Q: The target is a nucleotide kinase from Acholeplasmataceae: MITIVTGKINEGKTTALKLMYHEDKKGDGFIAIKKMDGTNVHSFLATKLSTKEQKVLMLHKNYYSESFISTGKIGPYLINLFTLSWVEKSIEKMIKKKVEPIYLDEIGALELDGHGYDRILNKIIEANLDLIVTTRSDLLEKIKEHYNLKDVKVIEVSR

The starting nanobody, numbered sequentially along its chain, is: QVQLQESGGGLVQAGGSLRLSCAASGSRVSDYINGWYRQAPGKLRELVAAIFTNGKALYADSVKGRFTISRDNAKNTVYLQMNSLKAEDTAVYYCNASTLRGDKYTHYWGQGTQVTVSS

Here is the predicted structure of the unmutated complex.
């Protein structure tokens, strides 16, 4: 079964996903933790639910350094190739071990354009495993169409 | 629908302790994931601690080992014991109850209580 947790920007979708995981105590996956520098967004950290291991997935361009290896961008953010690969390989192991549900946070415009988590999402769907994702409410119908989702459970988060 | 009222906030010196209480009415706290959130000026509201329906707890890394969430089902009350307080703990603290019912993940909030830690 595929579940989409939806809501507006900053409506607590990531917190809801984290609380659902810890309440159910099943599965594994990744959430996106925002790192701030004062009032400015510094980066987003991909965070594995079972281990709490974190790696920078997206870095705001204002904090770029030559040591940061990027293979793309979305808006003002640079995407870390090695972190994306780490998430994908971790989820591939979950698929092989039939770990479910698989949680995957912050599905949106990048995936609609065939990037980010798009490849690994298709693999989870093809494996017919239970999947729980978050997406903004304004992208919900595009996400359903992009992945050809017909009988998806939608959970709305509101403040 | 559950209604939540915080109490126990105030001014405390760094290194001190404070206990927040969240009295609930209208529903049993044990039917919800209960939490404490905080919001400092200019910052987003963040989860500090949660206690799940099975009684297990989760803490933000910044408070782990110093704060303890607990629940008294007979008094329908959730507590946050805050020890070894630091200036960065200064914030408005909100009690929260959340649950998934049908297709909605719903939050219920208290009014908030100010905690100020002075050095």

A: All structures and binding outcomes here are computed predictions, not measurements.

Q: The binder's Phe52, in CDR2, rests against target Leu19, His22 and Glu23, while its Ser98, in CDR3, grazes Leu19. Should I expect F52W with S98T to boost binding?

A: No, expect a steep decline. The variant has no reliable binding pose. Tryptophan may be too bulky against this target helix, but either mutation could be responsible.

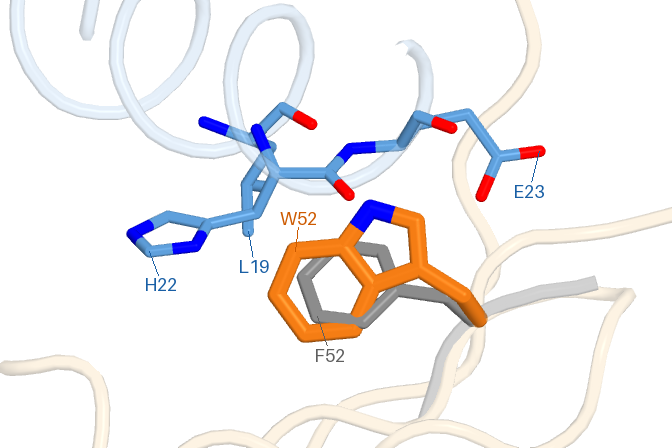
F52W is overlaid on the baseline pose near target Leu19, His22 and Glu23, with the old side chain gray, the new one orange and target residues blue. In every panel, a dashed line is a polar contact in that particular model; the description keeps to bonds found in a majority of the models.

Q: The binder's Ile33, in CDR1, touches target Leu19 and Glu23, and its Asn54 brushes target Lys25. Is I33Y with N54Y deleterious to binding?

A: Yes, severely so in the prediction. No convincing complex emerges, perhaps because two added rings crowd the interface.

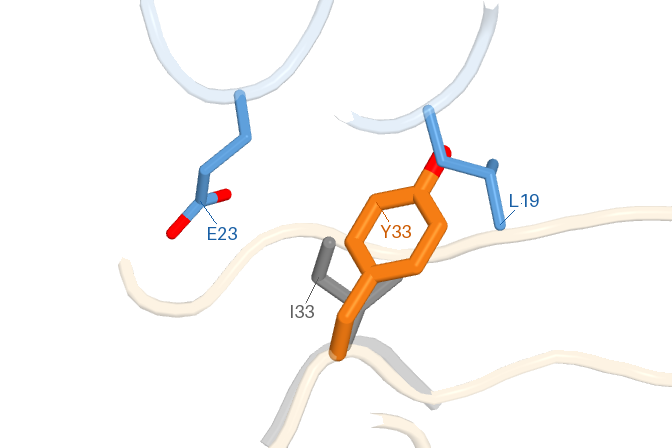
I33Y is overlaid on the baseline pose beside target Leu19 and Glu23.

Q: Next to the binder's Phe52, Thr53 hydrogen-bonds to target Glu23 through both backbone and side chain. Should F52L with T53Q be avoided?

A: Yes, predicted binding drops sharply. The binder cannot be placed with confidence, possibly because it gives up both a flat ring and a short hydrogen-bonding group.

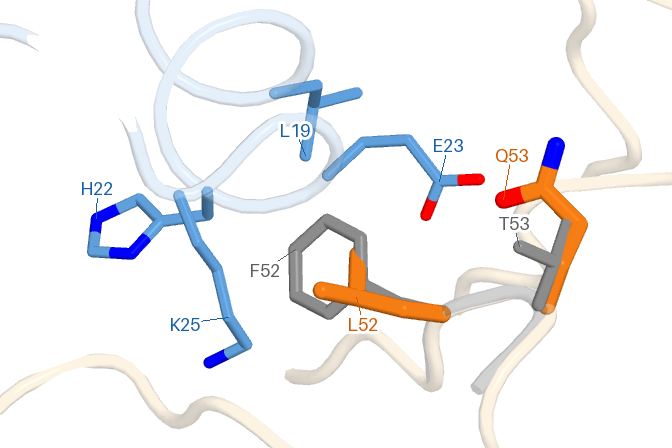
F52L and T53Q are superimposed on the baseline pose near target Leu19, His22, Glu23 and Lys25.

Q: In CDR3, Asp103 and Tyr105 both form backbone hydrogen bonds with target Glu156, and Tyr105 also contacts target Ala16. Should I expect D103S with Y105T to help?

A: No, expect a large loss, with no dependable pose. Threonine may be too small to replace the ring.

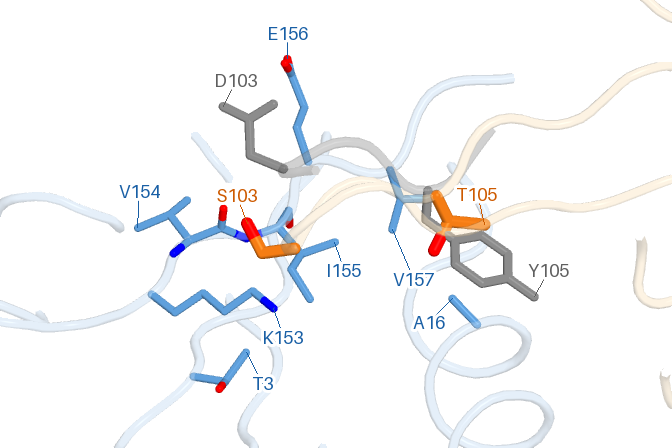
Y105T and D103S are overlaid on the baseline pose near target Ala16 and Lys153 through Val157.

Q: The binder's Thr53 bonds to target Glu23, and its Leu58 lies against target Lys18 and His22. Is T53I with L58Y deleterious?

A: Yes, predicted binding is far worse, and the pose is uncertain. Losing the threonine hydroxyl or adding bulk at 58 could each contribute.

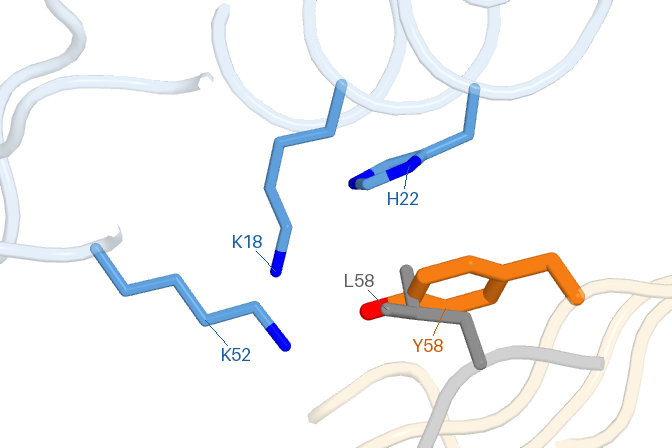
L58Y is shown with target Lys18, His22 and Lys52.

Q: The binder's Ala57 has no lasting target contact, whereas its Tyr105 meets target Ala16 and Glu156. Should A57T with Y105L be avoided?

A: Yes, modelled binding falls steeply, leaving no clear docking arrangement. Hydrophobicity alone may not suffice at 105, though A57T could also disturb CDR2.

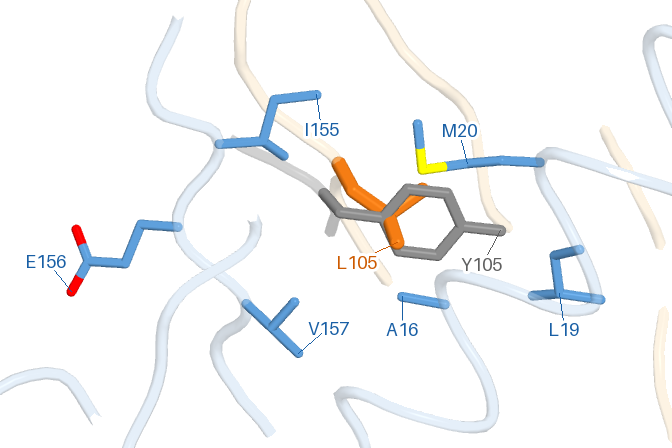
Y105L is shown among target Ala16, Leu19, Met20 and Val157.

Q: Returning to the two binder residues paired with target Glu156, should I expect a boost from D103S with Y105N?

A: No, a large decline is likely. Again there is no trustworthy pose. Small, polar asparagine plausibly suits the surface around target Ala16 poorly.

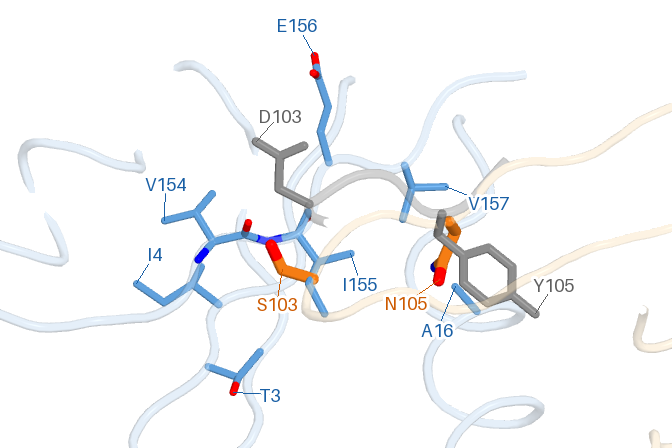
Y105N and D103S are laid onto the baseline pose near target Ala16 and Val154 through Val157.

Q: The binder's Ile33 and Tyr105 touch the target helix at Leu19 and Ala16, respectively. Is I33R with Y105F deleterious?

A: Yes, it is predicted to be very harmful, and no settled complex appears. A long, charged arginine beside target Leu19 seems the harsher change, but this pair cannot establish that.

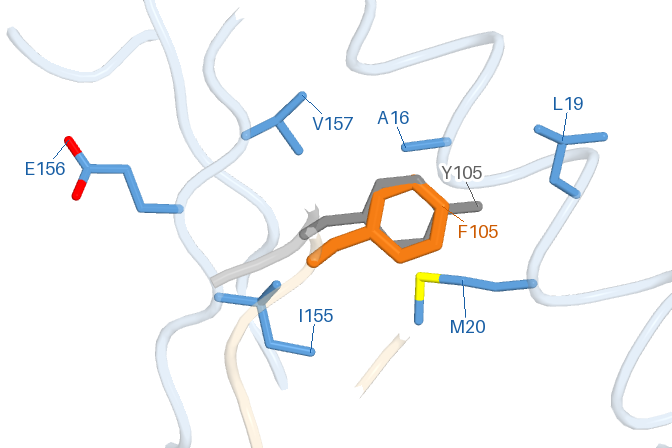
Y105F is overlaid on the baseline pose near target Ala16, Leu19, Met20 and Val157.

Q: Should F52R with Y105W be avoided? It replaces the binder's rings that meet target Leu19, His22 and Glu23 at one site and Ala16 at the other.

A: Yes, expected binding drops greatly. With no reliable pose, misplaced charge at 52 and excess bulk at 105 remain guesses.

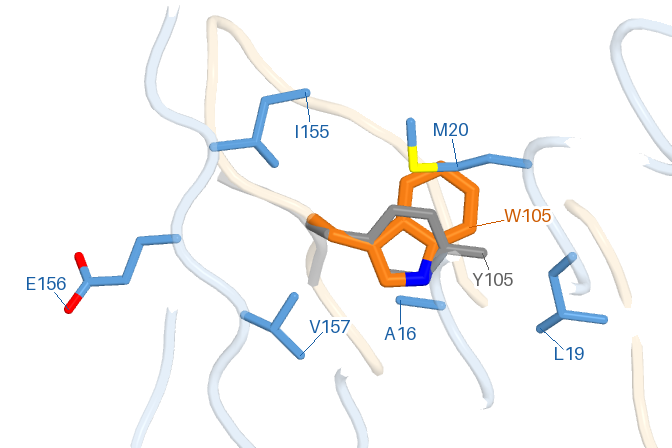
Y105W is superimposed on the baseline pose near target Ala16, Leu19, Met20 and Val157.

Q: The binder's Thr53 bonds to target Glu23, and its Gly102 just reaches target Lys153. Should I expect T53G with G102Y to boost binding?

A: No, expect a decline. Neither new residue holds a target contact. Binder Asp61 gains a salt bridge to target Lys52, and binder Asp103 meets Lys153, but these apparently fail to offset the lost Glu23 bonds.

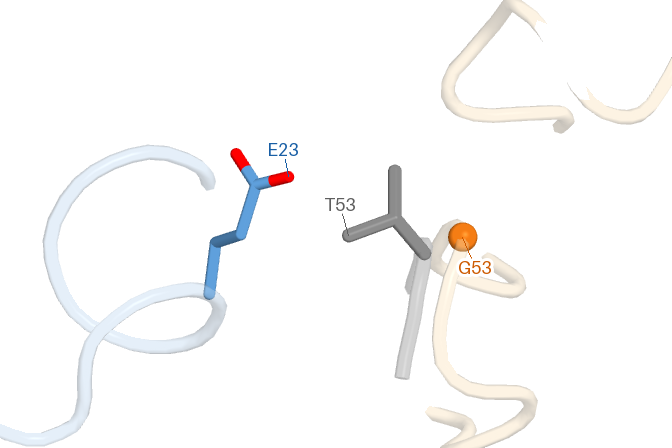
T53G is shown beside target Glu23.

Q: The binder's Ile33 sits against target Leu19 and Glu23, and its Asp103 pairs with target Glu156. Is I33L with D103E deleterious?

A: Yes, strongly, according to the prediction. No credible pose results, so contacts cannot explain why such conservative mutations cost so much. The starting design is still the baseline.

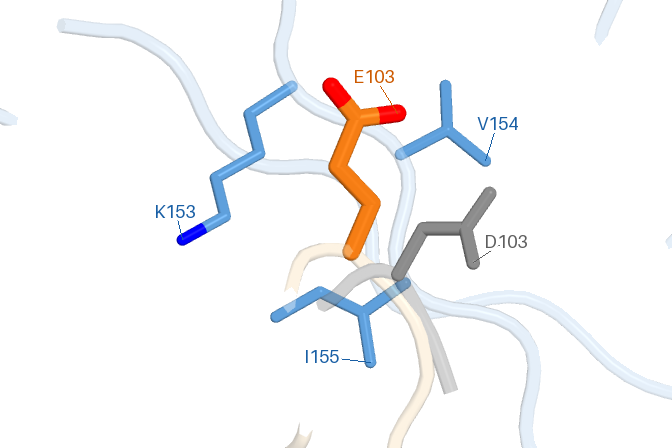
D103E is shown with target Lys153, Val154 and Ile155.

Q: The binder's Lys56 sits near the similarly charged target Lys25, and its His107 skims target Ser158. Should K56R with H107F be avoided?

A: No, predicted binding improves greatly, and this becomes the baseline. Phe107 nestles among target Gly12, Thr15, Ala16, Val157 and Arg159 and forms a backbone hydrogen bond with Ser158. Arg56 lies against target Lys25 and hydrogen-bonds to the backbone of His22 and Glu23.

In the binder's framework, Leu44 gains contact with target Lys34 and Met36, and Asp61 forms a salt bridge with target Lys52. Binder Thr53 loses its hold on Glu23. The phenyl ring plausibly fills space between the target's helix and terminal strand, though the two mutations are not separated here.

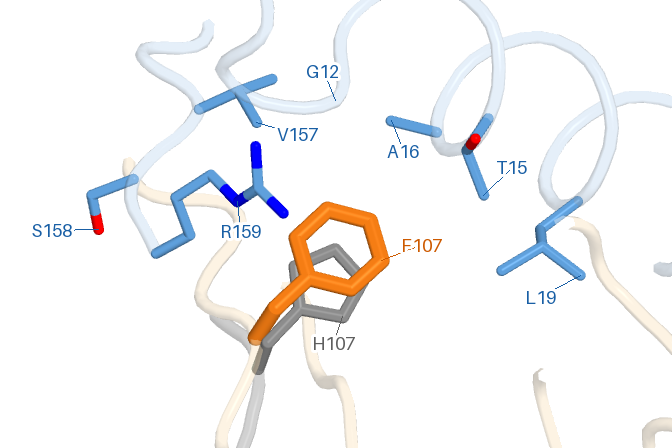
H107F is shown among target Gly12, Thr15, Ala16, Val157, Ser158 and Arg159.

Q: The binder's Phe52 covers target Leu19, His22 and Glu23, and its Arg56 bonds to the latter two. Should I expect F52K with R56Q to help?

A: No, expect a major decline. The pose becomes uncertain, perhaps because lysine replaces a ring with a charge beside nonpolar Leu19.

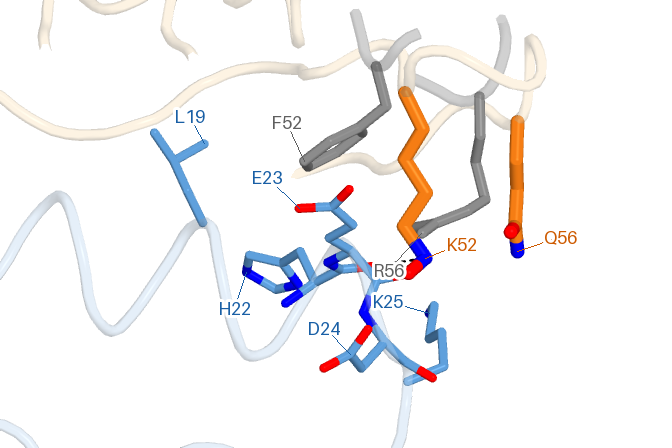
F52K and R56Q are shown with target Leu19 and His22 through Lys25.

Q: The binder's Arg56 bonds to the target's helix backbone, and its Asp103 to the backbone of target Glu156. Is R56K with D103S deleterious?

A: No, it is predicted to be advantageous and becomes the baseline. Lys56 makes no steady contact, while Ser103 keeps the backbone bond. Binder Ile33 gains contact with target Leu19, and binder Thr53 recovers a hydrogen bond to Glu23. Removing a negative charge near Glu156 may help, which would point to position 105 in the earlier D103S losses.

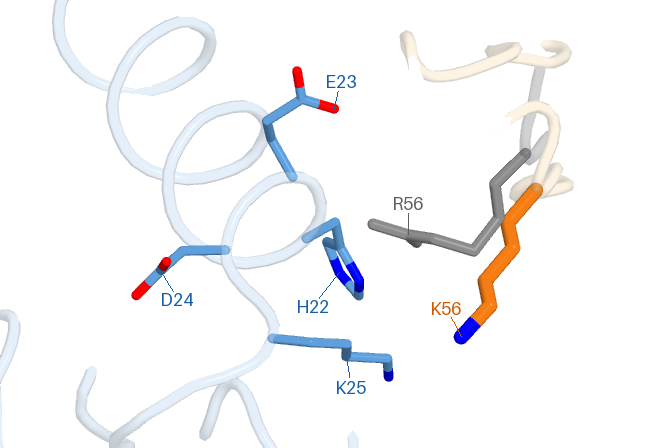
R56K is shown beside target His22 through Lys25.

Q: The binder's Lys56 is now unengaged, while its Tyr105 touches target Ala16, Met20 and Val157 and pairs with the backbone of Glu156 and Ser158. Should K56R with Y105F be avoided?

A: No, modelled binding improves, and both mutations join the baseline. Arg56 bonds to the backbone of target His22 and leans on Lys25. Phe105 keeps the tyrosine's contacts and adds target Leu19. This nonpolar patch may prefer a ring without a hydroxyl, though either mutation could supply the gain. The earlier loss with Y105F may reflect I33R or the different baseline.

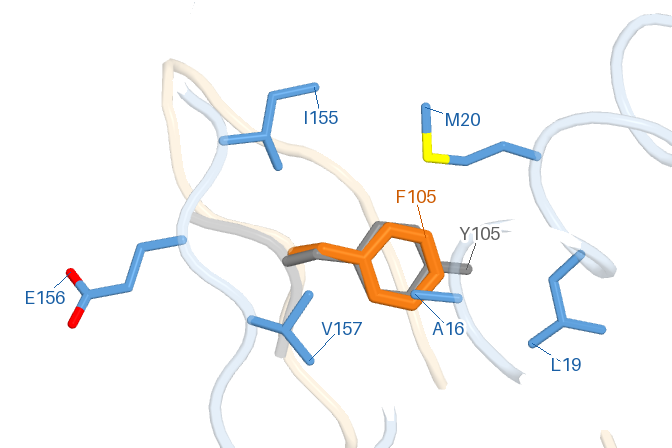
Y105F is shown among target Ala16, Leu19, Met20 and Val157.

Q: The binder's Phe52 covers target Leu19, His22 and Glu23, and its Phe107 contacts target Gly12, Thr15, Ala16, Val157 and Arg159. Should I expect F52V with F107Y to boost binding?

A: No, expect a decline, so the baseline stands. Val52 no longer reaches Leu19. Tyr107 hydrogen-bonds to the backbone of Gly12 and Ala16 but loses packing against Ala16 and Arg159. The new bonds seemingly do not repay the lost packing.

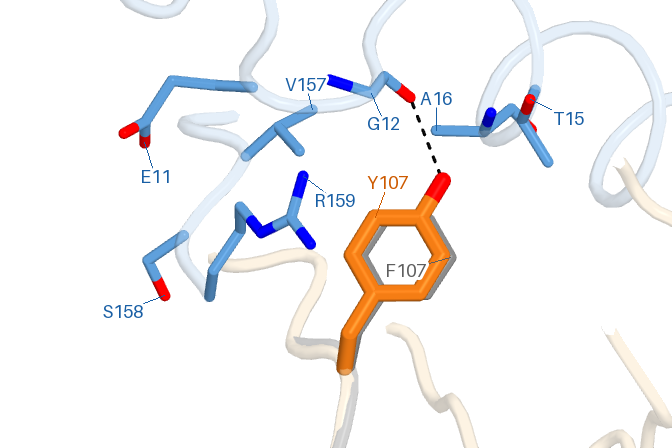
F107Y is shown with target Gly12, Thr15, Ala16, Val157 and Arg159.

Q: Which design comes out best overall?

A: The one carrying K56R, D103S, Y105F and H107F, predicted to bind far better than the start: QVQLQESGGGLVQAGGSLRLSCAASGSRVSDYINGWYRQAPGKLRELVAAIFTNGRALYADSVKGRFTISRDNAKNTVYLQMNSLKAEDTAVYYCNASTLRGSKFTFYWGQGTQVTVSS

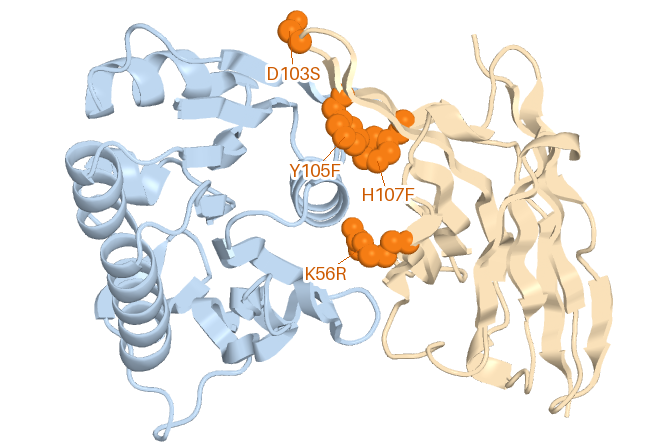
The whole final complex shows the target in pale blue and the binder in pale orange, with side chains that differ from the start as orange spheres.

Q: What does this target want from a binder?

A: The predictions favor phenylalanines at binder positions 105 and 107, covering the surface between the target's helix and terminal strand, while the CDR3 backbone pairs with target Glu156 and Ser158. Small, neutral serine suits position 103. Along the helix, they favor keeping the binder's hydrophobic Ile33, Phe52 and Leu58, with Thr53 hydrogen-bonding to target Glu23. Both arginine and lysine at 56 appear in improved designs.

They disfavor variants that replace binder Ile33, Phe52 or Thr53, or that put tryptophan or a nonaromatic residue at 105. Because the mutations come in pairs, these preferences for individual positions remain inferences.